Substitutions in a nanobody modelled against ribosomal protein bS6

The target, bacterial small ribosomal subunit protein bS6: MNECVKACPWEGVRTLAKRQYEAILILNPNVTEEELGTVQERVLNQIAVRGGEVSRVDTWGRRRMFYPIKHSRDGHYVICHFVADAPAIKLIENNWRITDGLLRHLVVRLGDA

The starting binder, a nanobody (VHH): EVQLVESGGGLVQPGGSLTLSCAASGSIAYFNYTAWYRQAPGKKRELVAGINSRGRTKYMDSVKGRFTISRDNAKNSVYLQMNSLRAEDTAVYYCAAGWKLGGKVSYSYWGQGTLVTVSS

Predicted structure:
């Protein structure tokens, strides 16, 4: 009987180790500040949906993109730190790839949580 | 980087009123949760009032009906109207901004605090 394995109260002992990550998120800046906040909330919530926990969000604001496709393209830069299981990163990034208003993302592992 | 600066603290008699202001150096529209905390000497910092980006509020029980939190994204400011002040409200008051995600709050920025003293 392996029923304890599925729903044991001590699942933390069997959970994959959490890792600390930094995400650089570049949002479409050509919207109202209110809509930008709504998109930012949607993007960050994808971390929580996958069991991640956001520890810090910093906003660098509107900046010229380092590699603009059209030379005039700016982005709204958000830097966040979060803790998540390593397998969740792929799932979070998959959702970010299809998120309207998110132009670019880069996730870097910072270390063990 | 966003900086939060509180103002409006001071000395007030019991039963009096104060309005605390928290001015942000950047847009607070980027944060879905803002709050006021307070810390009395020798006590742990405690939540006084919180407000989300849609205007929903939460208050600690001892201040319900006396304090009102509000948020003005256009002015990048958060306010705490404090009425019917009592000696127990004496504390340093802190403004905080961050994110409530999945039921947890992560505060990205805190102010330096403003002292409120309620004394005869």
């Amino acid at each position: 009987m392996n029923e304890c394995v599925k729903a044991c109260p001590w699942e933390g002992v069997r959970t994959l180790a959490k890792r600390q990550y930094e995400a650089i998120l570049i949002l479409n800046p050509n919207v109202t500040e209110e809509e930008l906040g709504t998109v930012q909330e949607r993007v960050l919530n994808q971390i929580a949906v996958r069991g991640g926990e956001v520890s810090r969000v910093d906003t660098w604001g509107r900046r010229r993109m380092f590699y603009p496709i059209k030379h005039s393209r700016d982005g709204h830069y958000v830097i966040c730190h979060f803790v998540a299981d390593a397998p969740a990163i792929k799932l979070i990034e998959n959702n970010w790839r299809i998120t309207d208003g998110l132009l670019r993302h880069l996730v870097v592992r910072l270390g063990d949580a | 980087e966003v900086q939060l600066v509180e103002s409006g603290g001071g000395l007030v008699q019991p039963g009096g009123s104060l309005t605390l202001s928290c001015a942000a150096s950047g847009s607070i529209a980027y944060f879905n949760y803002t709050a006021w905390y307070r810390q009395a000497p020798g006590k742990k910092r405690e939540l006084v009032a919180g407000i989300n980006s849609r205007g929903r509020t939460k208050y600690m029980d001892s201040v319900k009906g006396r304090f009102t939190i509000s948020r003005d994204n256009a002015k990048n400011s958060v306010y705490l109207q404090m009425n019917s002040l009592r000696a127990e409200d004496t504390a340093v008051y802190y403004c905080a901004a961050g994110w409530k995600l999945g039921g947890k709050v992560s505060y990205s920025y805190w102010g330096q605090g403003t002292l409120v003293t309620v004394s005869s």

Numbering is sequential along each chain and follows no antibody scheme. The site combined a helical stretch of the target (E33, E34, G37, Q40, E41, L44, N45 and A48) with strand residues (E53 to G61, and H76), offering acidic side chains, hydrophobic surface and accessible backbone. Nothing was measured in the laboratory: structures were computed, and each effect was judged by how the modelled interface scored.

In the starting binder's CDR1 loop, Y30 lay against target L36, T59 and H76 and made a backbone hydrogen bond to Q40, while binder N32 hydrogen-bonded to target E41. In CDR3, W99 covered target Q40, E41, L44 and V57, and L101 met target L44, N45 and V54. Binder K104 formed a salt bridge with target E53, binder S106 and S108 hydrogen-bonded to the target backbone at S55 and V57 respectively, and binder Y109 hydrogen-bonded to target D58.

Step 1. In CDR1, S to W at position 27 and Y to R at position 30 were together predicted to be harmful. Binder S27 had only grazed target E33, whereas Y30 had rested on target L36, T59 and H76. Losing that ring may have mattered, but the variant could not be placed reliably.

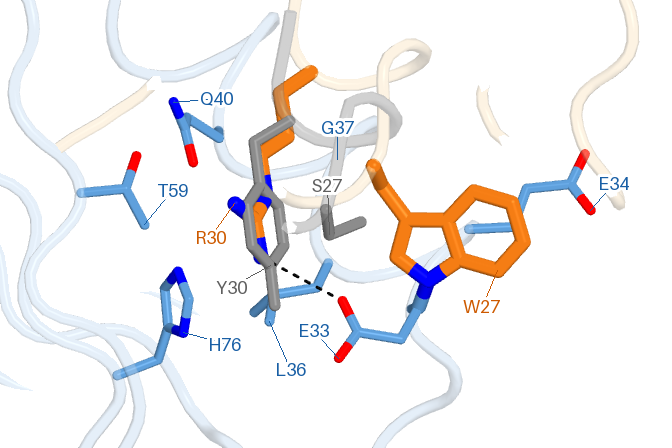
S to W at position 27 and Y to R at position 30, with old side chains gray, new ones orange, and target residues including E33, T59 and H76 blue. Throughout, dashed lines are the polar contacts of just the one model drawn; some don't hold up in repeat predictions, and the text doesn't count them.

Step 2. Predicted binding was reduced by N to M at position 32, S to W at position 53 and S to G at position 108. Methionine and glycine lacked the polar side chains that had bonded to target E41 and V57, and binder S53, in CDR2, had made no steady contact. The new pose was uncertain, and the three effects were inseparable.

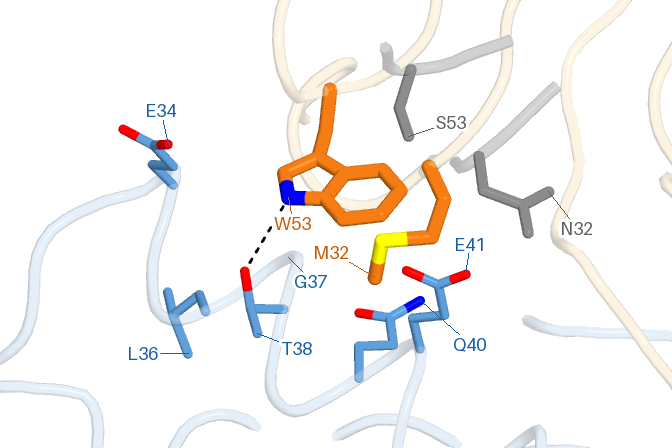
N to M at position 32 and S to W at position 53, with target G37, Q40 and E41.

Step 3. With Y to N at position 30 and L to Y at position 101, the modelled interaction got weaker. CDR1 lost an aromatic surface while CDR3 gained a larger, more polar residue where leucine had met target L44 and V54. Either could have hurt; no dependable pose emerged.

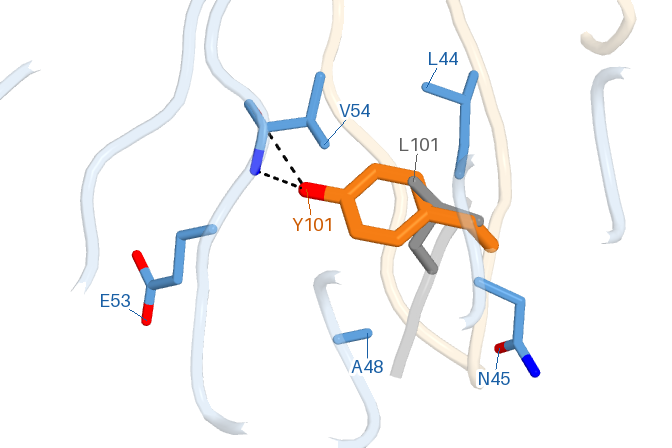
L to Y at position 101, with target L44, N45 and V54.

Step 4. A CDR3 variant with L to F at position 101 and S to G at position 106 was inferior by the score. Its contacts were unresolved. Phenylalanine kept the hydrophobic character but changed the shape, and glycine removed the hydroxyl that had reached the backbone of target S55.

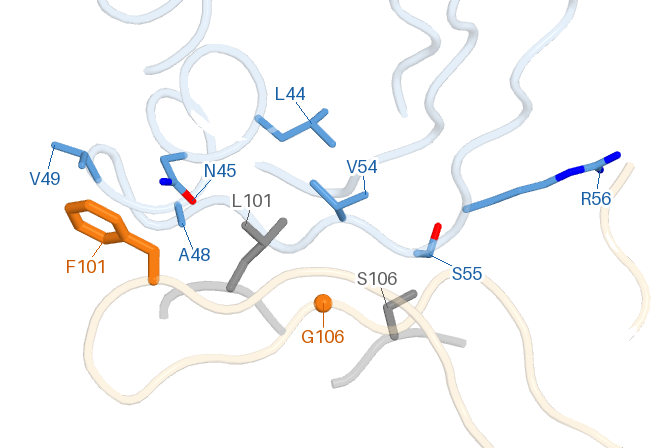
L to F at position 101 and S to G at position 106, with target L44, V54 and S55.

Step 5. On its own, S to R at position 106 was predicted to be harmful. Serine had sat close against target S55, bonding to its backbone. The long arginine probably could not reproduce that short-range fit, although its placement was uncertain.

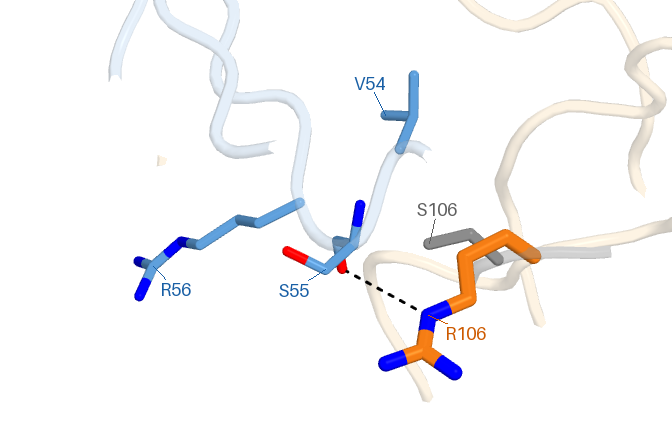
S to R at position 106, with target V54, S55 and R56.

Step 6. Combining L to I at position 101, S to D at position 106 and S to G at position 108 reduced predicted binding. Both serines that had bonded to the target strand were gone, and isoleucine branches closer to the backbone than leucine. No trustworthy pose showed which mattered.

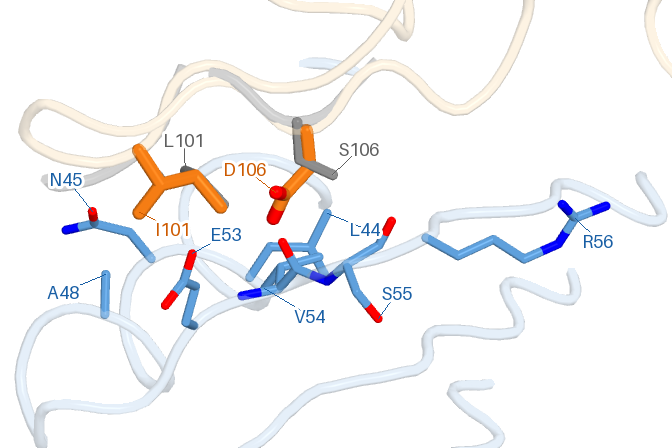
L to I at position 101 and S to D at position 106, laid onto the earlier design's pose beside target L44, V54 and S55.

Step 7. The modelled interaction got weaker with R to D at position 54, in CDR2. Arginine had only brushed target E41, and the variant's pose was unsettled, so direct contacts explained little. Repulsion between aspartate and the target's acidic helix was a plausible cause.

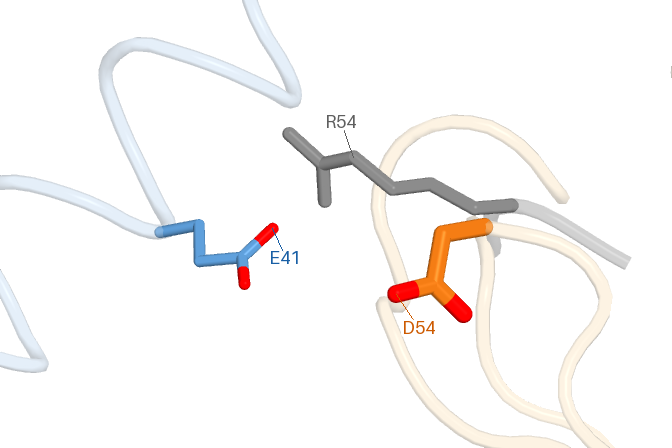
R to D at position 54, with target E41.

Step 8. Applied to the still unchanged starting design, A to F at position 29, Y to S at position 30 and N to I at position 52 improved predicted binding. The pose shifted. Alanine had skimmed target E33 and G37, but F29 lay against both, and against L36, T59 and H76, with backbone hydrogen bonds to target Q40 and T59. It thus occupied the surface vacated by binder Y30, while S30 and I52 touched the target only lightly. Binder G102 gained a backbone hydrogen bond to target N45, whereas W99 lost its contact with target E41 and S108 its bond to target V57. The relocated ring was a possible explanation, though never tested alone. All three substitutions were carried forward.

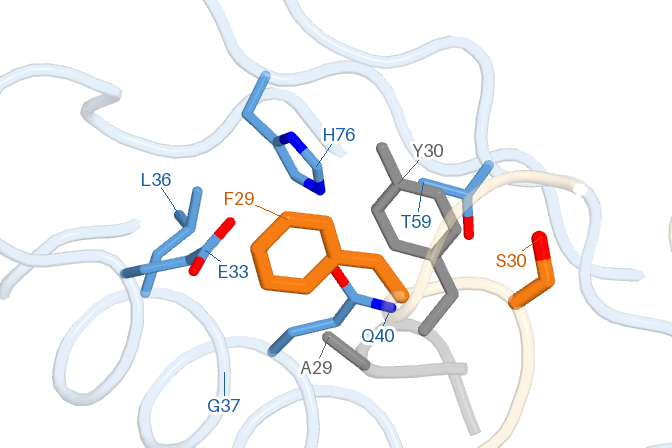
A to F at position 29 and Y to S at position 30, with the old binder laid onto the new pose beside target E33, L36, T59 and H76.

Step 9. Against this new best design so far, S to A at position 27 with G to S at position 102 was far inferior by the score. A side chain at 102 might have disturbed the CDR3 backbone bond to target N45, but the pose was unreliable and the CDR1 substitution could equally have been responsible.

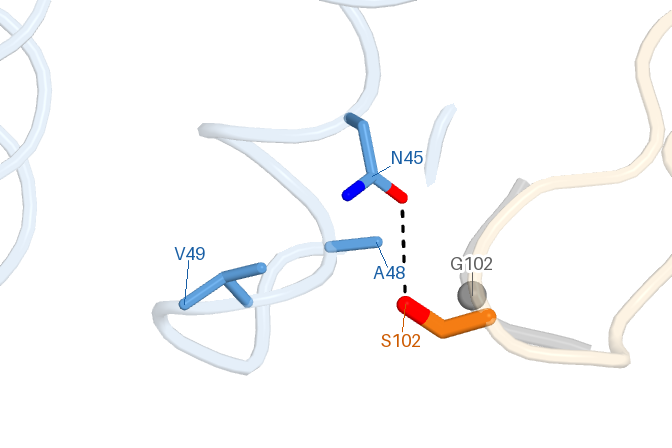
G to S at position 102, with target N45, A48 and V49.

Step 10. Taken alone, S to A at position 27 greatly reduced predicted binding. Serine had merely grazed target T59 and the variant had no clear placement, so the contacts did not explain the loss. Perhaps the hydroxyl helped shape CDR1. This substitution could have accounted for step 9 by itself.

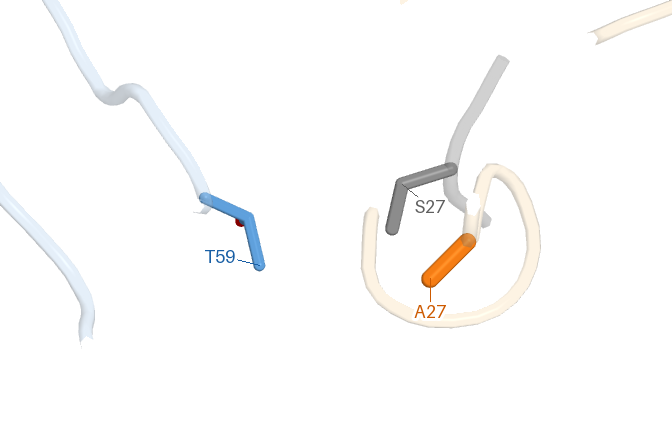
S to A at position 27, with target T59.

Step 11. The reversion S to Y at position 30 was predicted to be harmful. Serine had lightly touched target V57 and T59, and the tyrosine could not be located with confidence. With binder F29 now on its former surface, it may have found no good fit in this version of the loop.

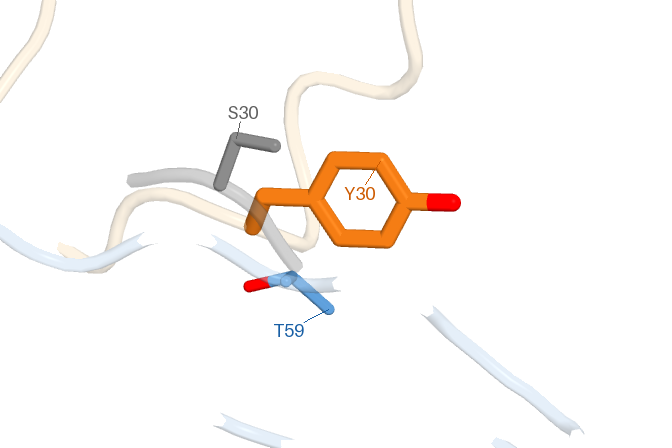
S to Y at position 30, laid onto the earlier design's pose beside target T59.

Step 12. After W to E at position 99, the modelled interaction got much weaker. Tryptophan had spanned target Q40 and L44 on the helix and V57 on the strand. Glutamate, whose placement was unresolved, probably left that surface poorly covered and brought negative charge to an acidic site.

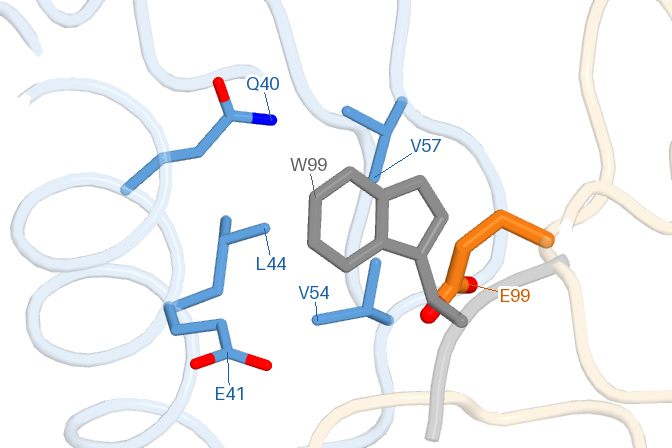
W to E at position 99, with target Q40, E41, L44 and V57.

Step 13. T to M at position 34 together with S to N at position 106 was predicted to be very harmful. Binder T34 had no steady target contact, and S106 now only skimmed target V54 and S55. Added bulk may have disturbed the loops, but neither those contacts nor the uncertain new pose established a cause.

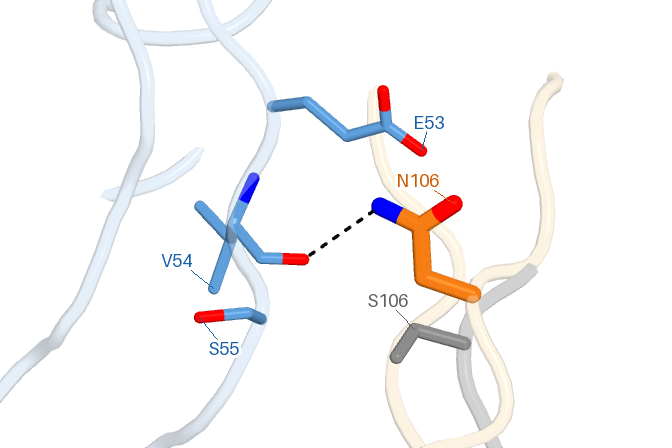
S to N at position 106, with target E53, V54 and S55.

Step 14. Predicted binding was greatly reduced by L to Q at position 101. Leucine had nestled against target L44, N45 and V54. Glutamine is similar in size but polar, so the result suggested a need for hydrophobic character here, though no reliable pose confirmed it.

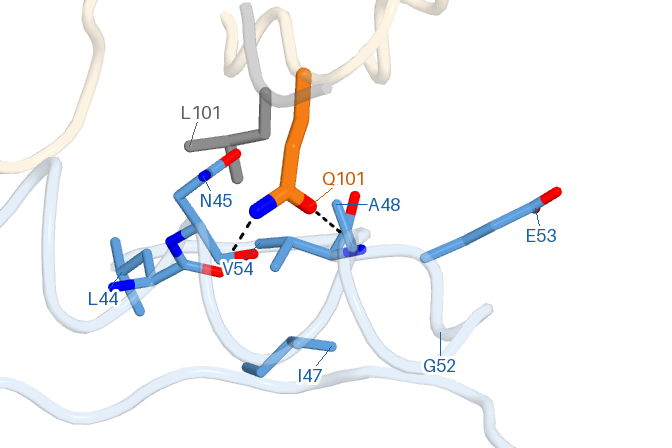
L to Q at position 101, with target L44, N45 and V54.

Step 15. The variant with F to S at position 29, R to S at position 54 and S to R at position 106 was far inferior by the score. It lost the CDR1 ring and an arginine that by then met target T38 and formed a salt bridge with E41. It also repeated the substitution of step 5. Any of these could have contributed, and the new contacts were undetermined.

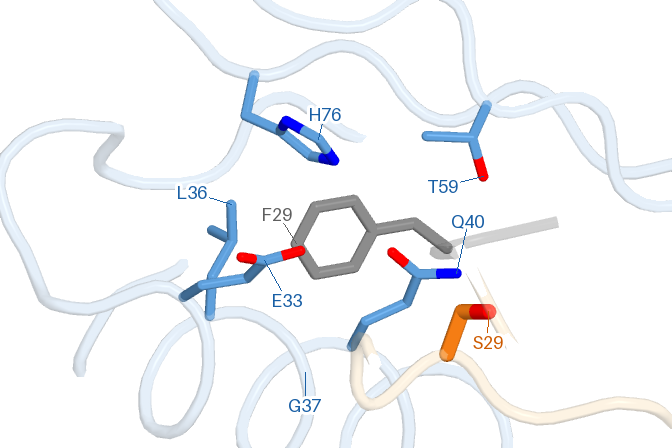
F to S at position 29, with target E33, L36, T59 and H76.

Step 16. In CDR2, I to T at position 52 and R to S at position 56 made the modelled interaction stronger. Isoleucine had just reached target E41; binder R56 and both new residues made no steady contact, so the benefit was probably indirect. Binder N32 and W99 settled against target E41. Binder F29 gained contact with target E34 but gave up L36, G37 and its backbone bond to Q40. Both substitutions were kept.

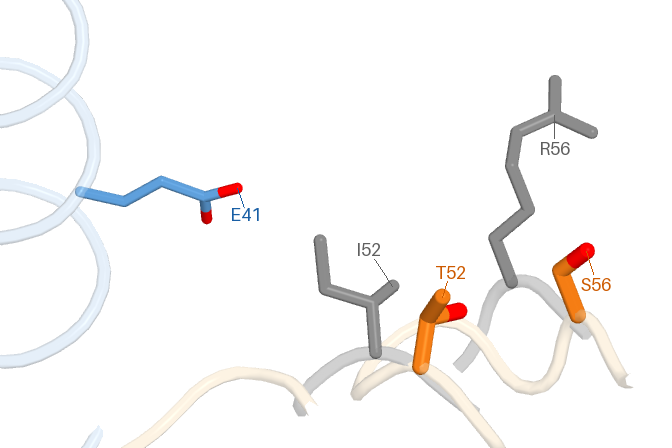
I to T at position 52 and R to S at position 56, with target E41.

Step 17. N to Y at position 32 with Y to H at position 109 greatly reduced predicted binding. Asparagine had both touched and hydrogen-bonded to target E41, while binder Y109 had brushed target V57, D58 and T59. A bulky ring at 32 may have spoiled the fit to the helix, but the pose was unclear and neither substitution was isolated.

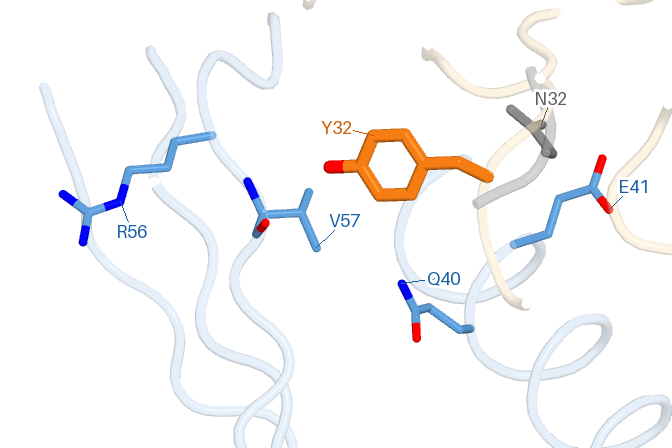
N to Y at position 32, with target Q40, E41, R56 and V57.

Step 18. S to W at position 30 was predicted to be helpful. Serine had scarcely reached target T59, whereas tryptophan lay across T59, G61 and H76. Binder R54 regained its salt bridge with target E41, S108 added a backbone hydrogen bond to target R56, and Y109 bonded to target D58, although binder N32 lost its packing against E41. The broad indole probably covered strand surface that serine had left bare. Tyrosine had not helped in step 11, so ring shape or the intervening CDR2 substitutions may have mattered. W30 was retained.

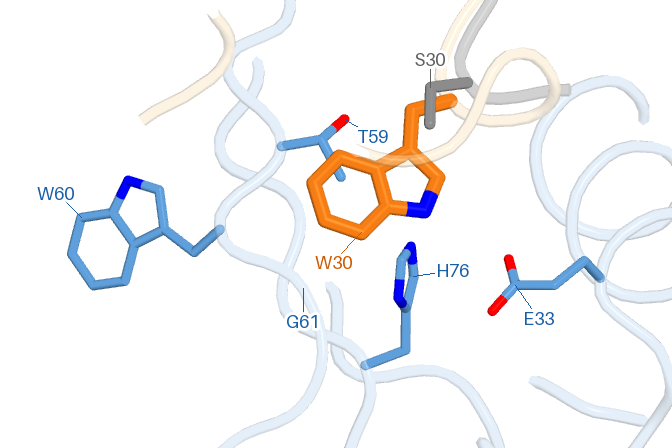
S to W at position 30, with target T59, G61 and H76.

Step 19. With F to L at position 29, R to K at position 54 and G to Y at position 102, the modelled interaction got much weaker. Leucine kept contact with target E33 but not E34, and lysine, despite its charge, lost the salt bridge to target E41. Tyrosine met target N45, A48 and V49, while binder L101 lost contact with N45. The added surface apparently did not offset the losses.

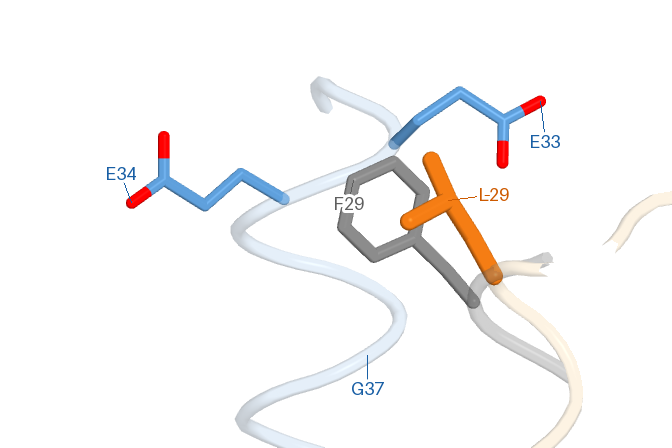
F to L at position 29, with target E33, E34 and G37.

The best design overall came from step 18 and was far superior to the start by the score, with a confidently predicted interface. It differed from the start in carrying F29, W30, T52 and S56.

The final sequence: EVQLVESGGGLVQPGGSLTLSCAASGSIFWFNYTAWYRQAPGKKRELVAGITSRGSTKYMDSVKGRFTISRDNAKNSVYLQMNSLRAEDTAVYYCAAGWKLGGKVSYSYWGQGTLVTVSS

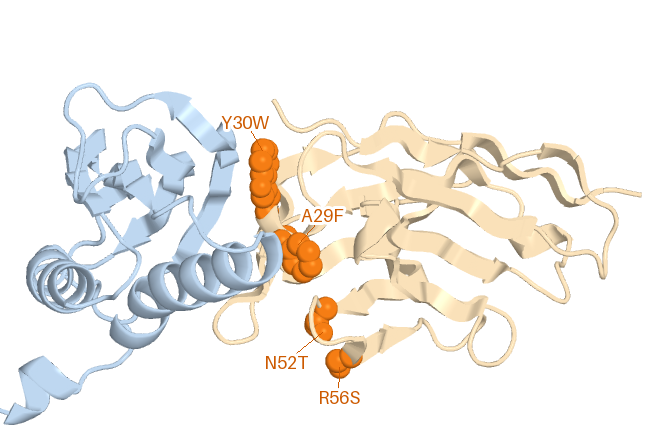
The whole final complex, with the target pale blue, the binder pale orange and side chains that differ from the start as orange spheres.

The predictions favored a binder that bridged the target's helix and strands with hydrophobic side chains. In CDR3, that meant a large aromatic at 99 over target Q40, E41, L44 and V57, and leucine at 101 against target L44, N45 and V54. In CDR1, it meant phenylalanine at 29 beside target E33 and E34, and tryptophan at 30 over target T59, G61 and H76.

Around these, the favored design met the target's acids with polar or basic partners: binder S27 with target E33, N32 and R54 with target E41, K104 with target E53, and Y109 with target D58. Small serines at 106 and 108 bonded to the target's strand backbone. Support was thinner for binder positions 29, 32, 108 and 109, which changed only in combinations, and for 104, which never changed.

The predictions weighed most heavily against an acid at 99, a polar amide at 101 and loss of the hydroxyl at 27. They also disfavored an acid at 54, a long charged side chain at 106 and, in the one setting tried, tyrosine at 30 next to F29.